# Mutating an antibody against an AsnC/Lrp ligand-binding domain

The target is an AsnC/Lrp ligand-binding domain-containing transcription regulator from Nitrosopumilales.

Target sequence: MLAYILLNCMPSQEKNIIDDLNKIPEVIEVNGIMGKYDIIVKITGDLPDEIDLAVRKIRSINGVTSSYTMTAIYGQGGSIDKK

Starting antibody Fv, with heavy (H:) and light (L:) chains each numbered sequentially: VH: EVQLQESGPSLVKPSQTLSLTCSVTGDSFGNSYWSWIRKFPGNKLEYMGYISQFGSPYYHPSLKSRISITRDTSKNQYYLQLNSVTTEDTATYYCASENDLVWGAGTTVTVSS VL: DIVLTQSPATLSVTPGDSVSLSCRASQSVGHGLHWYQQKSHESPRLLIKYANQRESGIPSRFSGSGSGTDFTLSINSVETEDFGMYFCQQDLTPPLTFGGGTKLEIK

A model of the two together, with the target as the first chain:
């Protein structure tokens, strides 16, 4: 299962938060972004419970001020549909 | 900004099913953990469970045999069903968004003959 | 289940006093602890999210500190509108759990 999480951060904390995100096993991609959010995170897990626990862990990282979680949709021809 | 409003009966007879609706307005929904929480007389709070953004429910083990949480994303609503109620289920019931940390106004349900 | 223990159960104070409310978790919740105020006949009002982040619109006299198992809500110079119930909540590990509350009342 794949999910994407958008994060906002306290000022000057982006690098520290990215370092903490990279330590989380379910996190497979982390990038700084421009716009309404500061960081985008891609997470994976075999079960919904694993995703839920990872999301809660990410939200609780010191300096994260808000988050927005989006589930991936299969069957539309996106990259997640390719082996 | 997300707003939540509970609706349903204020009085339910013992052994019946309590059914409540949470209507979500403001921001988009379906990308949070949509939970039900109740407050008993005496101010004790109990987390009942949620329905996730994947549509999968989680239920507190003490309620697992008689609770159901479902959603209808096209209506921006999610639902609580609690079967076989007793007077001990009398409480104020809240719906809440765990991602937004926002609670509904609450609805008081009395279980009595 | 993670048990949240709040102390004291009641704080009797005079407006202008500064107070600290304690919440202790039975195991680490990291920063996944939130503080709410609830007055009679109202829904819970979020004060502090993730241990130390004051919610928008909350007066600066409220602050939160701590991580892991020991958390403190501080109110500098209590005002008359601050009297009511305060409770903590953790959301790191389901089931979500709540403290028993601290009642802040006028002396």
């Amino acid at each position: 299962m794949l999910a994407y999480i958008l994060l906002n951060c306290m000022p000057s904390q982006e690098k520290n938060i990215i370092d903490d995100l990279n330590k989380i096993p379910e996190v497979i991609e982390v990038n700084g972004i421009m716009g309404k959010y500061d960081i985008i995170v891609k997470i994976t897990g075999d079960l919904p419970d694993e995703i839920d626990l990872a999301v809660r862990k990410i939200r609780s990282i010191n300096g994260v001020t808000s988050s927005y979680t989006m589930t991936a949709i299969y069957g539309q021809g996106g990259s997640i549909d390719k082996k | 900004e997300v707003q939540l409003q509970e609706s349903g009966p204020s009085l339910v007879k013992p052994s019946q099913t309590l059914s409540l609706t949470c209507s979500v307005t403001g921001d988009s929904f379906g990308n949070s953990y949509w939970s039900w929480i109740r407050k008993f007389p005496g101010n004790k709070l109990e987390y009942m469970g949620y329905i996730s953004q994947f549509g999968s429910p989680y239920y507190h083990p003490s309620l697992k045999s008689r609770i159901s949480i479902t959603r209808d994303t096209s209506k921006n609503q999610y639902y609580l069903q609690l079967n076989s109620v007793t007077t001990e289920d009398t409480a104020t019931y809240y719906c809440a968004s765990e991602n937004d940390l926002v609670w509904g106004a609450g609805t008081t349900v009395t279980v009595s003959s | 289940d993670i048990v949240l223990t709040q102390s004291p159960a009641t704080l009797s104070v005079t407006p202008g006093d500064s107070v600290s409310l304690s919440c202790r978790a039975s195991q680490s919740v990291g920063h996944g602890l939130h503080w709410y105020q609830q007055k009679s006949h109202e829904s819970p009002r979020l004060l502090i999210k993730y241990a130390n982040q004051r919610e928008s619109g909350i007066p600066s006299r409220f602050s939160g500190s701590g991580s892991g198992t020991d958390f403190t809500l501080s109110i500098n110079s209590v005002e008359t509108e601050d009297f009511g119930m305060y409770f903590c909540q953790q959301d790191l590990t389901p089931p979500l759990t709540f403290g028993g509350g601290t009642k802040l009342e006028i002396k």

All structures and binding effects here come from computation, not measurement.

## The heavy chain's first and second loops

Does predicted binding rise with threonine in place of H:Ser28?

No, it stays flat. This CDR-H1 serine only grazes the target's Tyr68 (target residues carry no prefix), and threonine makes no lasting contact. The starting antibody remains the working design, against which each round is judged.

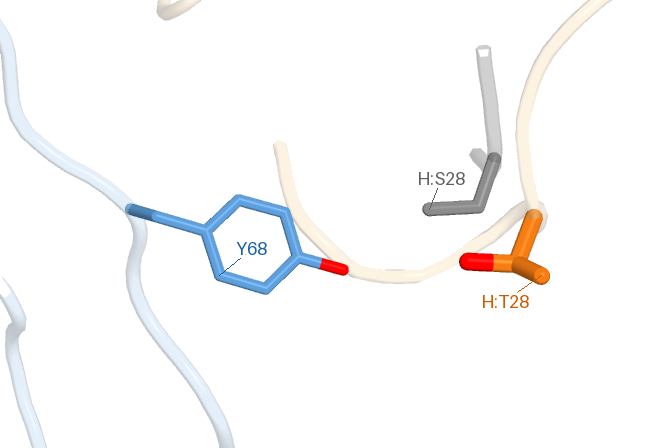
Threonine in place of H:Ser28 near Tyr68, with the old side chain gray, the new one orange and the target blue. Throughout, dashed lines are the polar contacts of just the one model drawn; the discussion ignores those that don't recur across predictions.

Does glycine in place of H:Ser28 enhance modelled binding?

No, binding is essentially unaltered, and serine stays. Removing the side chain ends the faint contact with Tyr68, which apparently contributes little.

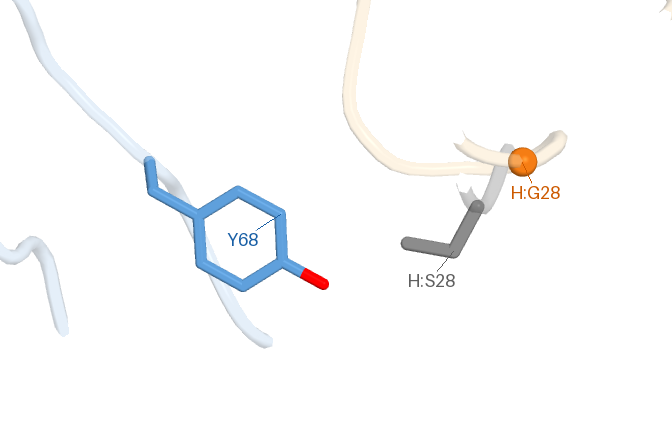
Glycine in place of H:Ser28, shown with Tyr68.

Will glutamate in place of H:Ser52 let the antibody engage the target more strongly?

No, about as strongly, by prediction. In CDR-H2, serine brushes Asp52, while glutamate brushes Pro48 on the same target helix. The new charge finds no partner, and the mutation is dropped.

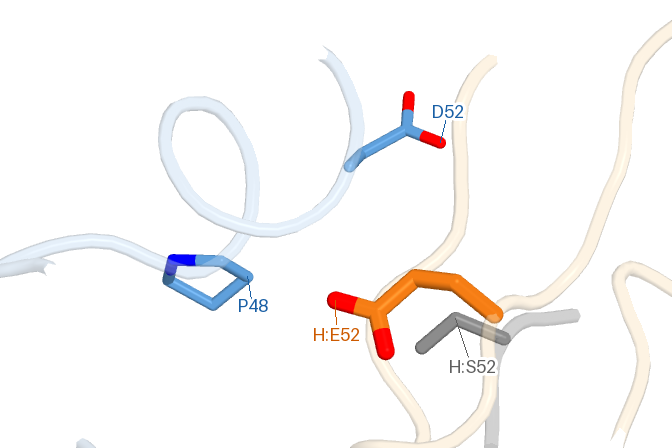
Glutamate in place of H:Ser52, shown with Pro48 and Asp52.

## Around the target's helix and the loop beyond it

Aspartate in place of L:Gly32 and glutamate in place of L:Asp91: keep or toss?

Toss; predicted binding worsens sharply. L:Gly32 lies just within reach of Ser60, while L:Asp91 forms a salt bridge with Arg59 and hydrogen-bonds to Arg56 through its own backbone. The variant cannot be placed reliably on the target, so its contacts are unknown. Either larger side chain might crowd the helix.

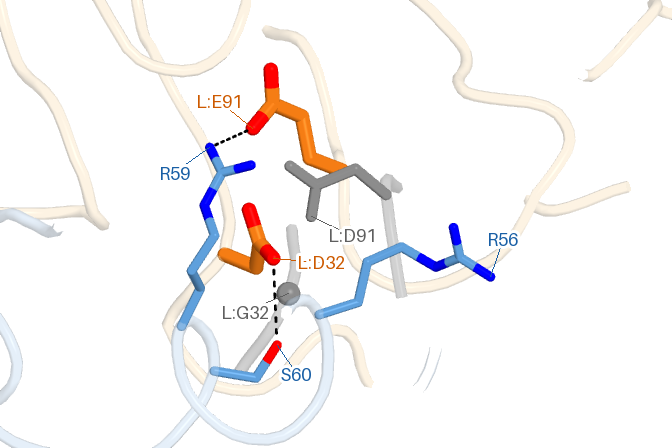
Aspartate in place of L:Gly32 and glutamate in place of L:Asp91, shown with Arg56, Arg59 and Ser60.

Could you say whether the antibody attaches better with serine in place of L:Pro94?

No, it is expected to attach less well, so proline stays. The CDR-L3 proline rests against Arg56, which serine hardly reaches. L:Asn52 gains a hydrogen bond to Asn62, but the heavy chain loses contacts with Arg59, Ser67 and Thr71. Proline's rigid ring may both supply packing and steady the loop.

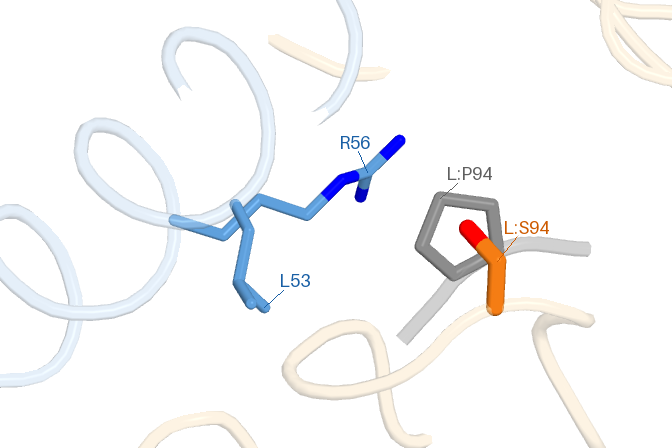
Serine in place of L:Pro94, shown with Leu53 and Arg56.

Does predicted binding rise with aspartate in place of H:Ser28 and tyrosine in place of L:His31?

Yes, it rises, and both enter the working design. Aspartate skims Tyr68 as serine did, and the CDR-L1 tyrosine lies against Asn62 as histidine did. The larger ring may cover that target loop better, but the contacts neither explain the gain nor show which mutation provides it.

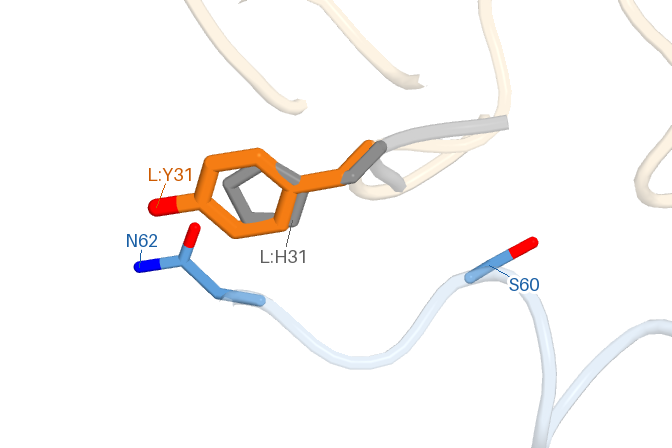
Tyrosine in place of L:His31, shown with Ser60 and Asn62.

Do arginine in place of L:Leu92 and tyrosine in place of L:Leu96 enhance modelled binding?

No, they reduce it, and both leucines stay. Arginine retains leucine's packing against Lys57 and adds a hydrogen bond to Ser60. Tyrosine presses against and hydrogen-bonds to Arg56, which leucine only grazed. Other contacts with Arg56 and Arg59 appear, but heavy-chain hydrogen bonds to Ser67 and Thr69 vanish. Extra positive charge beside this basic patch, or extra bulk, may outweigh the new bonds.

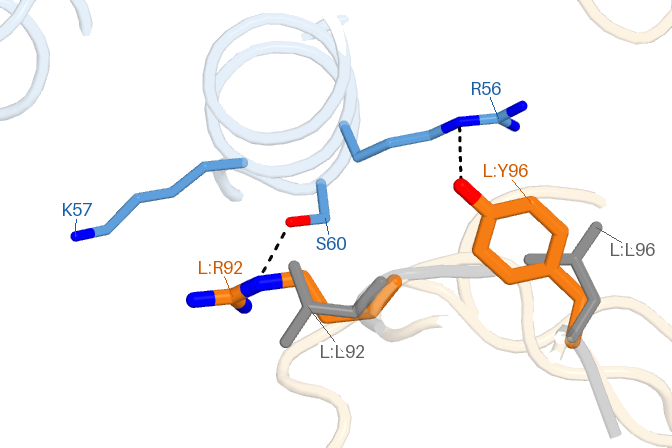
Arginine in place of L:Leu92 and tyrosine in place of L:Leu96, shown with Arg56, Lys57 and Ser60.

Will serine in place of H:Asn99 make the antibody engage more strongly?

No, about as strongly in the model, so asparagine stays. This CDR-H3 asparagine hydrogen-bonds to the side chain and backbone of Ser67, whereas serine bonds to Arg59. L:Leu92 also slips away from Lys57. One polar partner seems able to substitute for the other.

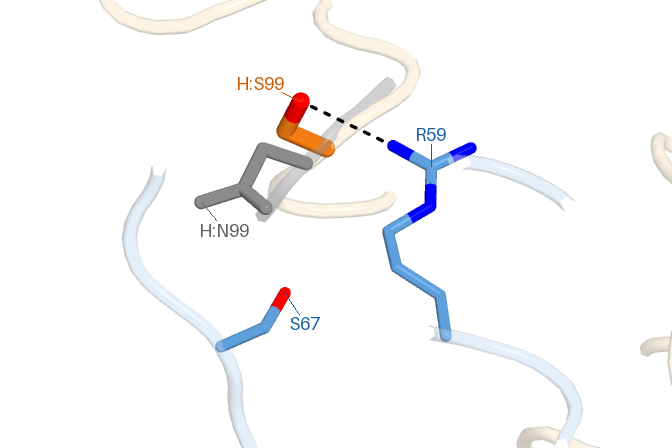
Serine in place of H:Asn99, shown with Arg59 and Ser67.

Serine in place of L:Gly30: keep or toss?

Keep; predicted binding improves, and serine joins the working design. Glycine has no stable contact, but serine hydrogen-bonds to the backbone of Ser60 at the helix's end. A small hydroxyl group plausibly suits this exposed backbone. Elsewhere, H:Asn99 gains a hydrogen bond to Arg59, while H:Gln53 loses its bond to Thr69.

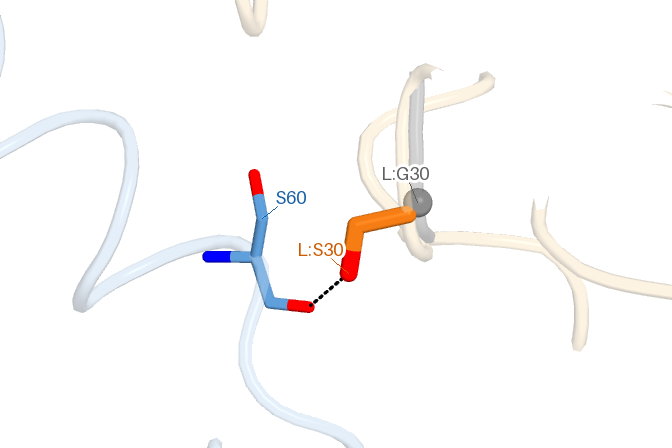
Serine in place of L:Gly30, shown with Ser60.

Could you say whether the antibody attaches better with arginine in place of L:Tyr31 and tyrosine in place of L:Pro94?

No, it is predicted to attach far less well, and the pair is discarded. L:Tyr31 leans on Asn62, and L:Pro94 on Leu53 and Arg56. No trustworthy arrangement emerges for the variant. Added positive charge or the loss of proline's compact ring could be responsible.

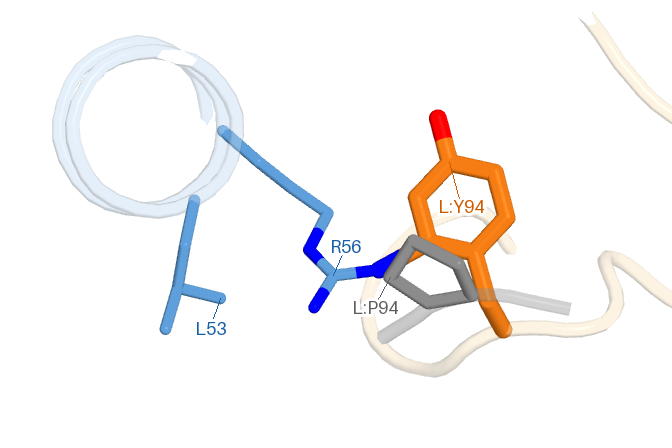
Tyrosine in place of L:Pro94, shown with Leu53 and Arg56.

## Along the target's strands

Does predicted binding rise with serine in place of H:Asn31?

No, it stays flat, and asparagine is retained. Both side chains sit against Tyr68, but only asparagine hydrogen-bonds to the backbone of Thr69. That bond appears dispensable.

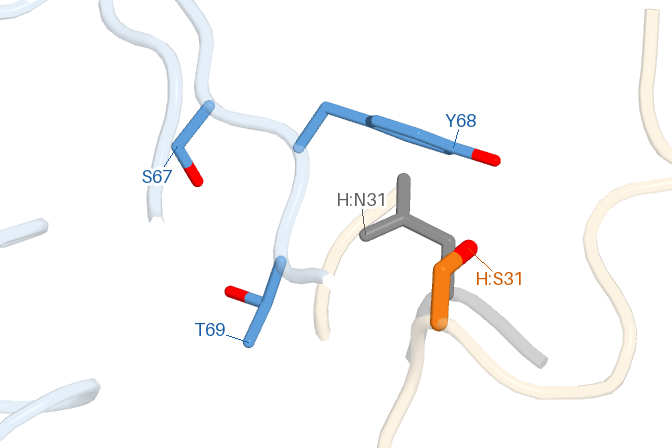
Serine in place of H:Asn31, shown with Ser67, Tyr68 and Thr69.

Do tyrosine in place of H:Asp28 and valine in place of H:Phe54 enhance modelled binding?

No, it is about the same, and neither is adopted. In the working design, aspartate now touches and hydrogen-bonds to Tyr68, while tyrosine makes no steady contact. Phenylalanine covers Met1, Ile51 and Thr71, but valine reaches only Thr71. H:Asn31 and H:Asn99 also lose contacts. The structures do not explain why these losses cost so little.

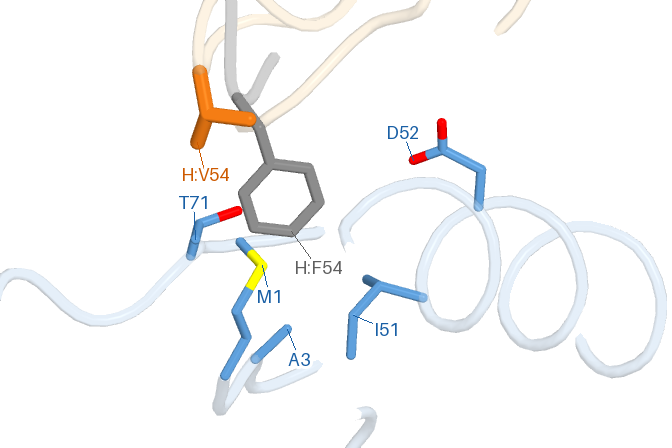
Valine in place of H:Phe54, shown with Met1, Ile51 and Thr71.

## The surface around Arg59

Will glutamine in place of L:Tyr50 make the antibody engage more strongly?

No, predicted binding is about as strong, so tyrosine stays. Its CDR-L2 ring lies across Arg59 and Ser60, whereas glutamine hydrogen-bonds to the backbone of Arg59. L:Tyr31 also gains a backbone-to-backbone bond with Ser60. These polar contacts may offset the lost packing.

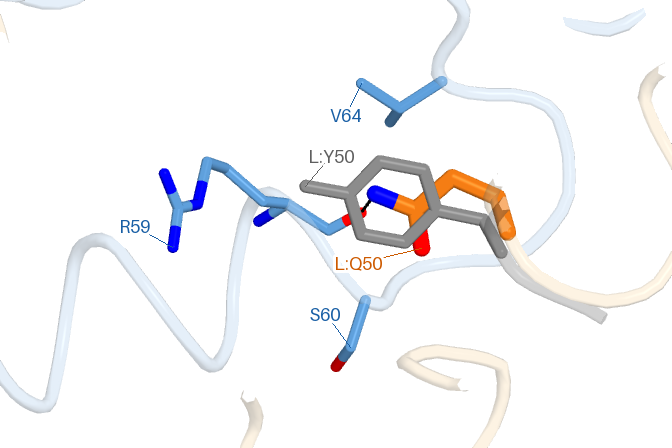
Glutamine in place of L:Tyr50, shown with Arg59, Ser60 and Val64.

Aspartate in place of H:Asn99 and serine in place of L:Asp91: keep or toss?

Keep; modelled binding improves, and both enter the working design. H:Asp99 trades asparagine's hydrogen bonds to Arg59 and Ser67 for a salt bridge with Arg59. L:Ser91 gives up its predecessor's bridge to that arginine but preserves the backbone bond to Arg56. L:Tyr31 gains a backbone bond to Ser60, and H:Asn31 releases Thr69. The acidic partner for Arg59 thus switches chains, perhaps to a better angle, though neither mutation can be credited alone.

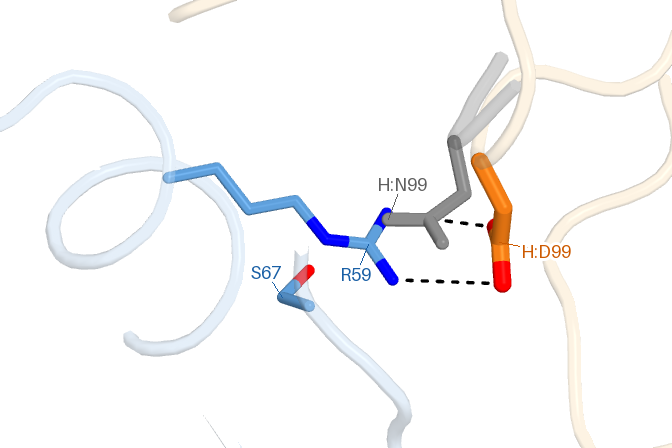
Aspartate in place of H:Asn99, shown with Arg59 and Ser67.

## Beside Asp52 and Arg56

Could you say whether the antibody attaches better with proline in place of H:Tyr50 and glycine in place of L:Ser91?

No, it is expected to attach less well, and both are dropped. Tyrosine rests against Asp52 and hydrogen-bonds to it, while proline merely brushes Arg56. Glycine preserves the backbone bond to Arg56. H:Ser32 and L:Leu96 gain contacts, but L:Tyr50 leaves Ser60. Losing the hold on Asp52 is a likely cause, although glycine's flexibility could contribute.

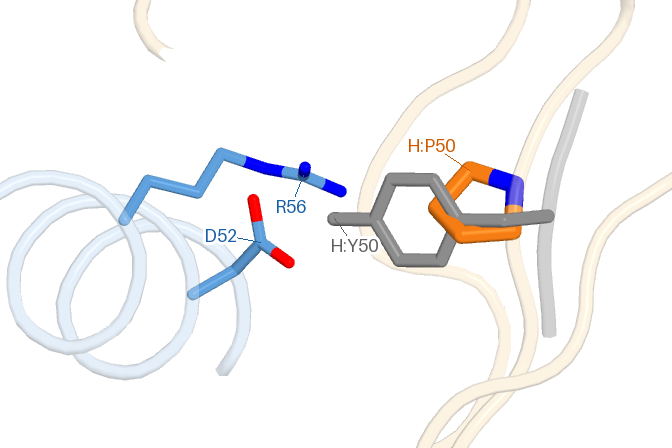
Proline in place of H:Tyr50, shown with Asp52 and Arg56.

Does predicted binding rise with tyrosine in place of both H:Phe54 and L:Pro94?

No, it falls steeply, and the working design stands. H:Tyr54 still covers Met1, Ile51 and Thr71 but loses Pro48. L:Tyr94 contacts and hydrogen-bonds to Arg56 but loses Leu53. The heavy chain gains contacts with Tyr37 and Thr69, while L:Tyr31, L:Ser91 and L:Leu92 lose theirs with Ser60, Arg56 and Lys57, respectively. Every variant lacking L:Pro94 fares worse, which casts suspicion there, but the added hydroxyl at H:54 could also matter.

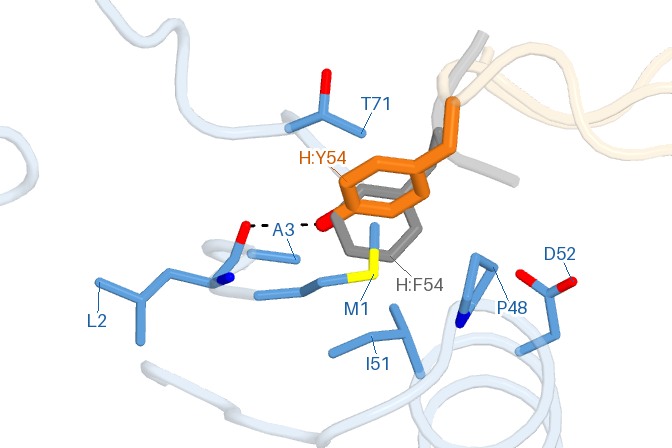
Tyrosine in place of H:Phe54, shown with Met1, Pro48, Ile51 and Thr71.

## What the target asks of a binder

The best design carries H:Asp28, H:Asp99, L:Ser30, L:Tyr31 and L:Ser91. It is predicted to bind far better than the starting antibody, through a confidently modelled interface.

Final sequences: VH: EVQLQESGPSLVKPSQTLSLTCSVTGDDFGNSYWSWIRKFPGNKLEYMGYISQFGSPYYHPSLKSRISITRDTSKNQYYLQLNSVTTEDTATYYCASEDDLVWGAGTTVTVSS VL: DIVLTQSPATLSVTPGDSVSLSCRASQSVSYGLHWYQQKSHESPRLLIKYANQRESGIPSRFSGSGSGTDFTLSINSVETEDFGMYFCQQSLTPPLTFGGGTKLEIK

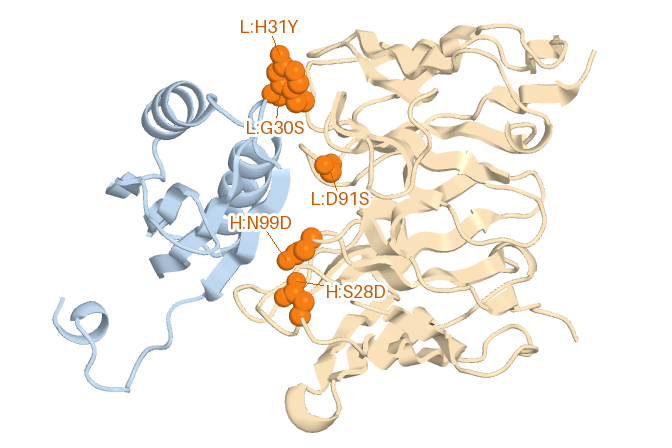
The final complex, with the target pale blue, the antibody pale orange and the mutated side chains as orange spheres.

The predictions favor a binder centered on the helix from Pro48 to Ser60. Acidic H:Glu98 and H:Asp99 pair with Arg56 and Arg59, while H:Tyr33 and H:Tyr50 offer rings and hydrogen bonds to Asp52. Compact L:Pro94 fits against Leu53 and Arg56, with nonpolar L:Leu92 beside Lys57 and small L:Ser91 bonding through its backbone.

At the helix's end and beyond, they favor a small hydrogen-bonding side chain at L:30 and tyrosine at L:31, supported by polar contacts from L:Lys49, L:Asn52 and L:Gln53. H:Phe54 and L:Tyr50 supply packing, though both seem replaceable, and H:28, H:31 and H:52 tolerate the mutations tried.

The clearest thing to avoid is replacing L:Pro94. Paired mutations also caution against removing H:Tyr50, placing arginine near the basic helix, or adding bulk at L:32, L:91 or L:96, even when new hydrogen bonds result.